The target is a protein of the C_GCAxxG_C_C family from Eubacteriales bacteria, possibly a single domain of it, and the binder is a nanobody of 118 residues.

Target sequence: MGYEEIARANHRGGNNCSVSLYKTFATKLGMSEEEAARIAPPPRSEGGKCGGYLAGRKIVETLKPEAAEEFEKRFHEINGDDKCASLIMKRRLQGKNCNDLVGETAEIIESLLKSDVR

Starting nanobody: QVKLEESGGGLVQAGGSLRLSCAASGSDLSIFVNGWFRQAPGKEREFVADINVDEGLLYYADSVKGRFTIYRDNYKNTVYLQMNSLKPEDTAVYYCNAIDLDTEQDYWGQGTQVTVSS

The target's site combines a helical stretch, bearing Cys84, Ala85, Ile88, Met89, Arg92 and Leu93, with nearby Cys98, Arg44 and the segment from His11 to Cys17. The starting nanobody covers the helix with its framework and all three binding loops (CDRs), while CDR3 also reaches Arg44, Asn16 and Cys17. Numbering runs sequentially along each chain and follows no antibody scheme.

All structures and binding changes here are computed from modelled interfaces, and none is measured. Each step mutates the nanobody and is compared with the reference, the best design up to that point.

The first step, Asn52→Thr with Asn97→Ile, is predicted to be very harmful. In the reference, CDR2's Asn52 lies against the target's Ala85 and Met89, and CDR3's Asn97 forms a hydrogen bond with the target's Arg92. Isoleucine's side chain cannot make that bond, a plausible cost, but the variant has no reliable docked structure and either mutation could be responsible.

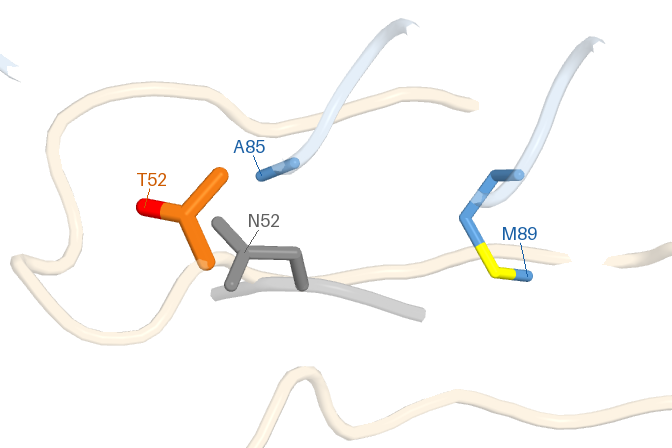
Asn52→Thr beside the target's Ala85 and Met89, with the old side chain gray, the new one orange and target residues blue. Only one of the repeated predictions is pictured each time, with dashes for its possible hydrogen bonds; the text counts only contacts that most of the models share.

Tyr59→Met with Asp102→Phe is predicted to be harmless, and the reference stays. In CDR2, methionine keeps the tyrosine's contacts with the target's Met89 and Leu93 and adds Lys90. In CDR3, phenylalanine rests against the target's Arg44, where aspartate formed a salt bridge. That charge pair may be dispensable, or gains elsewhere may offset its loss.

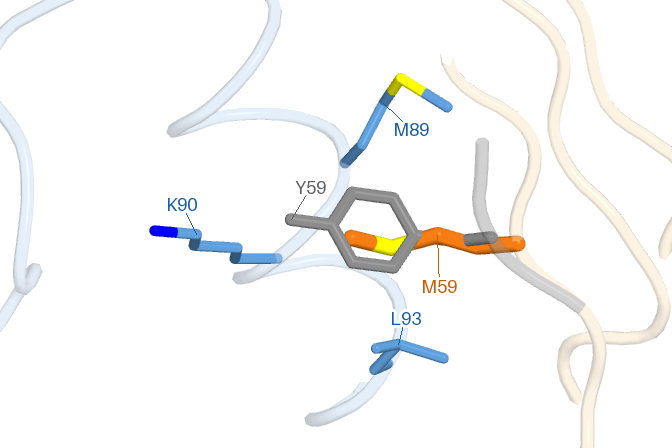
Tyr59→Met with the target's Met89, Lys90 and Leu93.

Gly35→Gln, made alone, scores far below the reference. This CDR1 glycine only grazes the target's Arg92, yet with glutamine the model finds no convincing complex. A likely reading is that the arginine, or the nanobody's own structure, needs the space that glycine leaves open.

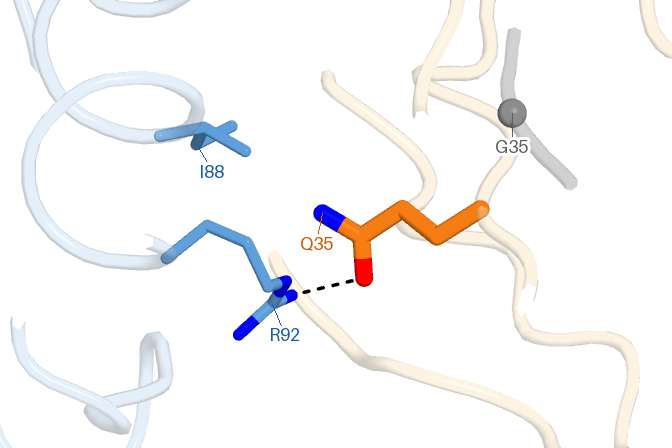
Gly35→Gln near the target's Ile88 and Arg92.

For Asn97→Trp with Leu101→Val, the predicted effect is strongly negative, and the binding mode becomes uncertain. A bulky indole replaces the amide that bonded to the target's Arg92, while valine shortens a CDR3 side chain that touched the target's Arg44, Cys84 and Ala85. Both variants lacking the binder's Asn97 fare badly, which suggests that it matters, although neither isolates it.

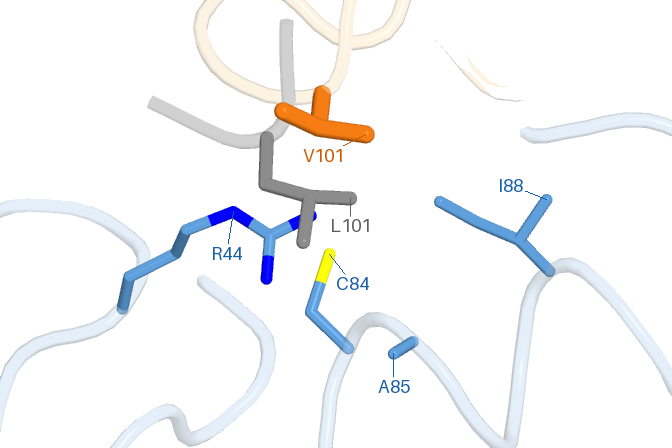
Leu101→Val among the target's Arg44, Cys84, Ala85 and Ile88.

Gly35→Asp with Glu104→Leu is predicted to weaken binding greatly, leaving no dependable pose. Aspartate might seem a natural partner for the target's Arg92, but like glutamine it fills the room left by glycine. Leucine, meanwhile, removes the carboxylate of a CDR3 residue that lay along the target's Asn16 and Cys17 and hydrogen bonded to the Cys17 backbone. Either change could account for the loss.

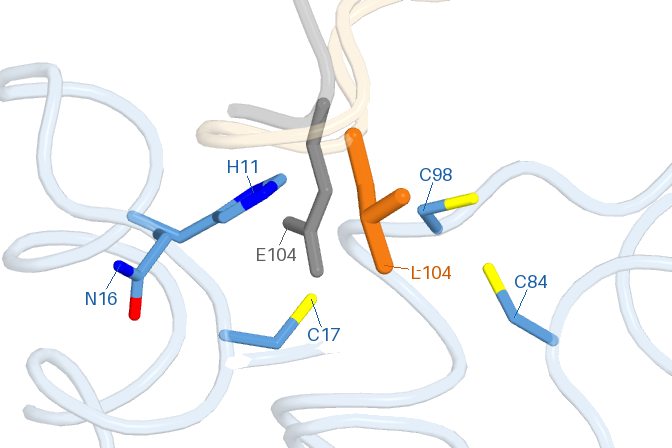
Glu104→Leu with the target's His11, Asn16, Cys17, Cys84 and Cys98.

Val33→Tyr with Ile99→Asp also scores far below the reference. CDR1's Val33 sat against the target's Ala85 and Met89, and CDR3's Ile99 against its Ile88 and Arg92. Tyrosine may crowd the helix, and aspartate may bury a charge beside hydrocarbon, but with no trustworthy structure these remain inferences.

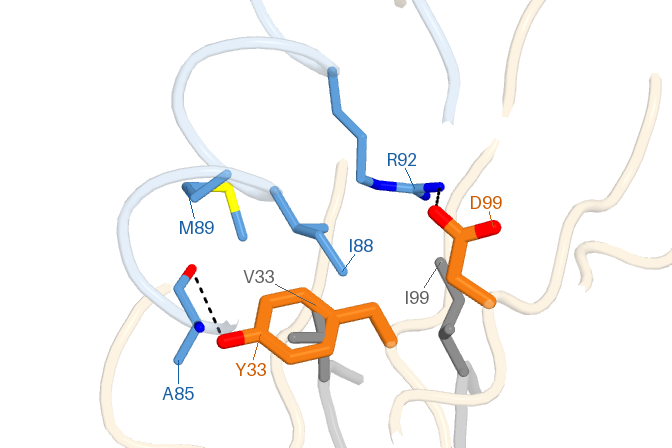
Val33→Tyr and Ile99→Asp facing the target's Ala85, Ile88, Met89 and Arg92.

Ser30→Arg with Leu101→Ala is predicted to be helpful, and the variant becomes the reference. Neither residue at CDR1 position 30 makes a steady target contact. Alanine gives up the leucine's packing against the target's Arg44, Cys84 and Ala85 and bonds to Arg44 through its backbone, while the binder's Phe32 now meets those same residues. Trimming the leucine may let the ring settle in, though the two mutations are not tested apart. The gain comes even though the binder's Asp102 loses its salt bridge and its Ile99 loses contact with the target's Ile88.

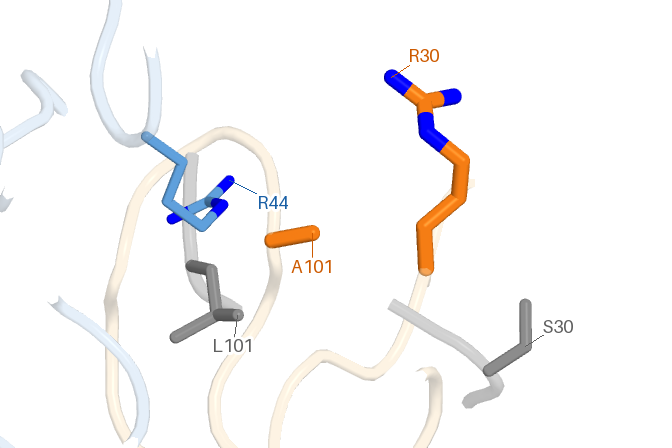
Leu101→Ala and Ser30→Arg with the target's Arg44, the old binder laid onto the new pose.

The CDR2 pair Asp50→Pro and Ile51→Arg is predicted to be severely harmful, and the variant cannot be placed with confidence. Asp50 lay against the target's Met89 and formed a salt bridge with its Arg92, whereas Ile51 merely brushed Met89. Proline removes the charge and constrains the backbone, and arginine replaces a hydrophobic residue that may support the fold, so both recognition and structure could suffer.

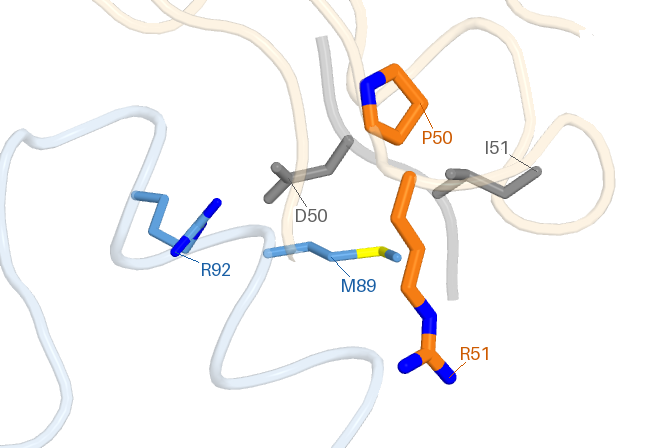
Asp50→Pro and Ile51→Arg near the target's Met89 and Arg92, the variant laid onto the earlier design's pose.

Phe32→Tyr scores level with the reference and is not kept. The CDR1 ring still touches the target's Arg44, Cys84 and Ile88 but no longer Ala85. The binder's Val33 and Ile99 gain contact with Ile88, while its Leu57 loses Met89. The added hydroxyl makes no hydrogen bond to the target here, and the shifts appear to cancel.

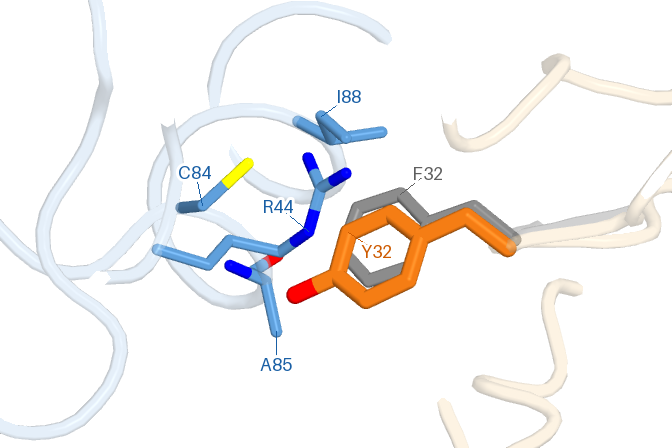
Phe32→Tyr among the target's Arg44, Cys84, Ala85 and Ile88.

For Tyr59→Glu the predicted effect is neutral, so tyrosine stays. Glutamate retains contact with the target's Met89 and Leu93 but loses Lys90, despite their opposite charges. Together with the methionine variant, this suggests that the position needs a side chain of some length more than it needs a ring.

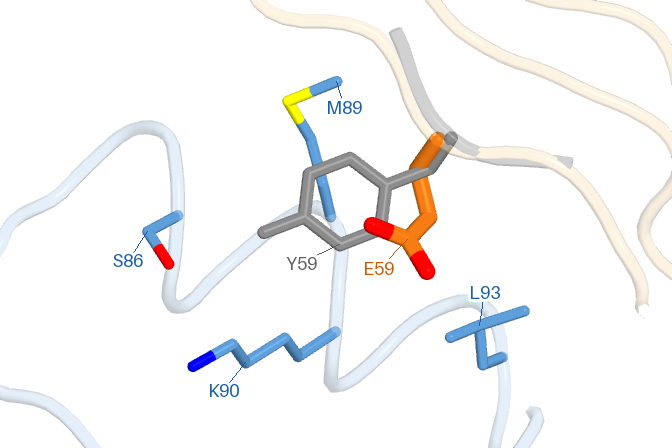
Tyr59→Glu with the target's Ser86, Met89, Lys90 and Leu93.

Ile99→Leu is predicted to strengthen binding and is carried forward. Isoleucine leaned on the target's Arg92, whereas leucine lies against its Ile88 and Cys98. The two side chains are isomers, so the benefit probably comes from shape: branching one carbon farther from the backbone seems to fit this nonpolar patch better.

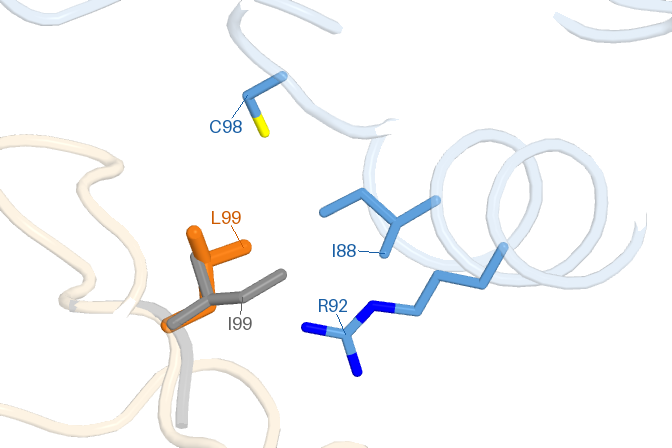
Ile99→Leu with the target's Ile88, Arg92 and Cys98.

Asn34→Glu is predicted to be harmless and is left behind. The CDR1 asparagine was only at the fringe of the target's Arg92, and glutamate makes no lasting target contact. The binder's Val33 and Asn52 pick up the target's Met89, and its Tyr59 picks up Lys90, without a net gain. An acid seems to add little when it finds no partner.

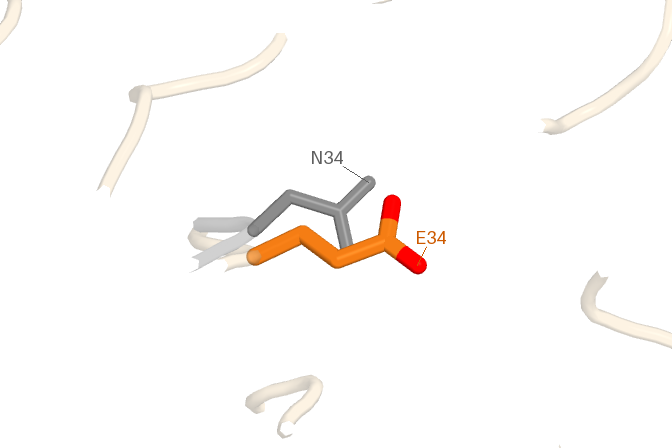
Asn34→Glu, with no target residue close enough to be drawn.

Leu99→Phe with Asp106→Glu scores below the reference. Phenylalanine touches the target's Ile88 and Cys98 just as leucine does, and glutamate preserves the salt bridge that CDR3's Asp106 makes with the target's Arg92. The unchanged partners do not explain the decline, although either larger side chain might fit less comfortably.

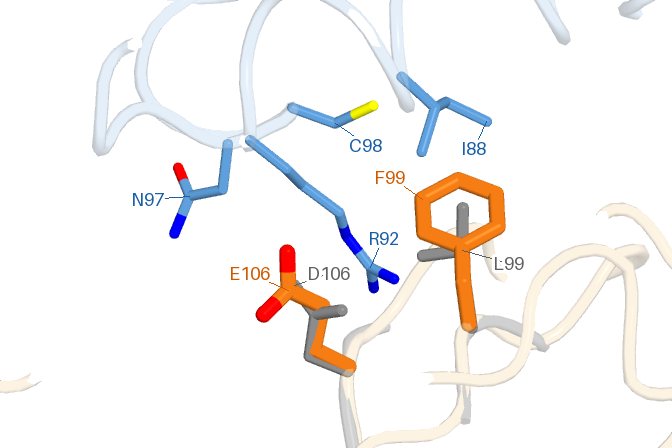
Leu99→Phe and Asp106→Glu with the target's Ile88, Arg92, Asn97 and Cys98.

For Phe32→Tyr with Thr103→Ser, the predicted effect is positive, and both enter the reference. Tyrosine keeps the ring's contacts with the target's Arg44, Cys84, Ala85 and Ile88 and adds a hydrogen bond to the Ala85 backbone. In CDR3, serine, like threonine, only skims the target's His11 and Gly14 to Asn16. The binder's Asp102 gains a backbone hydrogen bond to Asn16, while its Gln105 loses packing against His11. Since tyrosine alone was neutral earlier, the gain may come from serine, or from tyrosine in the company of Ser103 or Leu99.

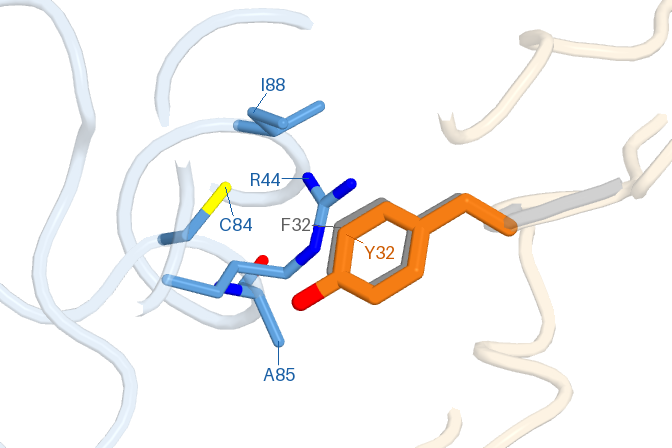
Phe32→Tyr with the target's Arg44, Cys84, Ala85 and Ile88.

Asn34→Gln scores about the same as the reference and is not adopted. Neither amide engages the target consistently, which agrees with the indifference of this position to glutamate.

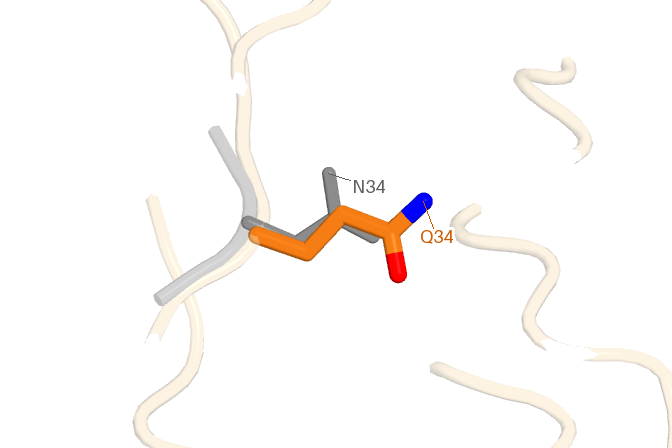
Asn34→Gln, with no target residue near enough to show.

Leu58→Val with Leu99→Tyr is predicted to weaken binding, so both leucines remain. Valine loses a faint CDR2 contact with the target's Met89, while tyrosine still meets the target's Ile88 and Cys98. Both aromatic replacements at position 99 thus accompany a decline. The patch may prefer a compact aliphatic group, though each ring came with a second mutation.

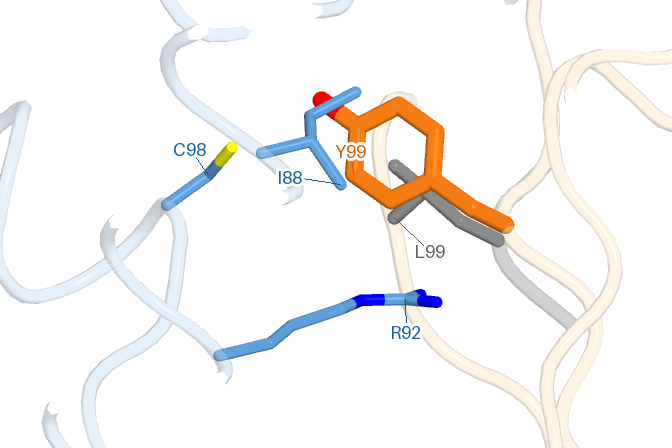
Leu99→Tyr with the target's Ile88, Arg92 and Cys98.

The best design overall carries Ser30→Arg, Phe32→Tyr, Ile99→Leu, Leu101→Ala and Thr103→Ser. It scores far above the starting nanobody, and its interface is modelled with confidence.

Final nanobody: QVKLEESGGGLVQAGGSLRLSCAASGSDLRIYVNGWFRQAPGKEREFVADINVDEGLLYYADSVKGRFTIYRDNYKNTVYLQMNSLKPEDTAVYYCNALDADSEQDYWGQGTQVTVSS

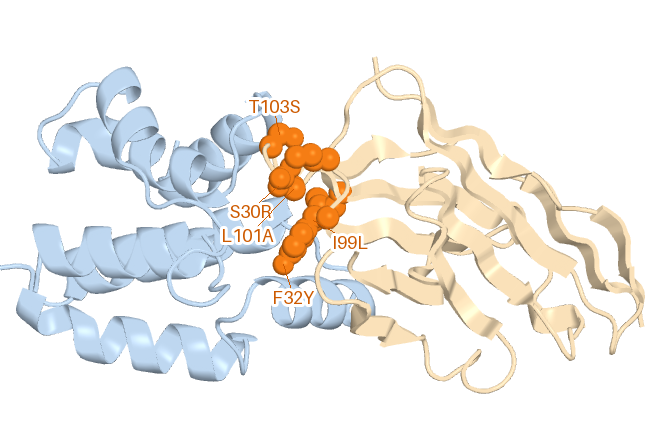
The whole final complex, with the target pale blue, the binder pale orange and the side chains that differ from the start as orange spheres.

The predictions favor a binder that surrounds the target's Arg92 with complementary groups: Asp50 and Asp106 for salt bridges, Asn97 for a hydrogen bond, and the framework rings of Phe37 and Phe47 for packing. Along the neighboring nonpolar surface, they favor leucine at binder position 99 against the target's Ile88 and Cys98, the only gain traced to a single mutation. They also favor an aromatic residue at 32, beside a small one at 101, to cover the target's Arg44, Cys84, Ala85 and Ile88. The binder's Leu57 and Tyr59 cover the target's Met89.

The target's His11 to Cys17 segment is met by polar CDR3 residues, largely through backbone hydrogen bonds from binder positions 102, 104 and 105, and Glu104 also pairs with the target's Arg44. Binder positions 34 and 59 tolerate the substitutions tried. Arg30 is no proven asset, since it ends up near the like charge of the target's Arg44.

The clearest thing to avoid is a larger residue at the binder's Gly35. With less certainty, because the mutations came in pairs, the predictions disfavor replacing the binder's Asp50, Asn97 or Glu104 with nonpolar residues, putting a bulky ring at 33, and placing a charge or an aromatic ring at 99.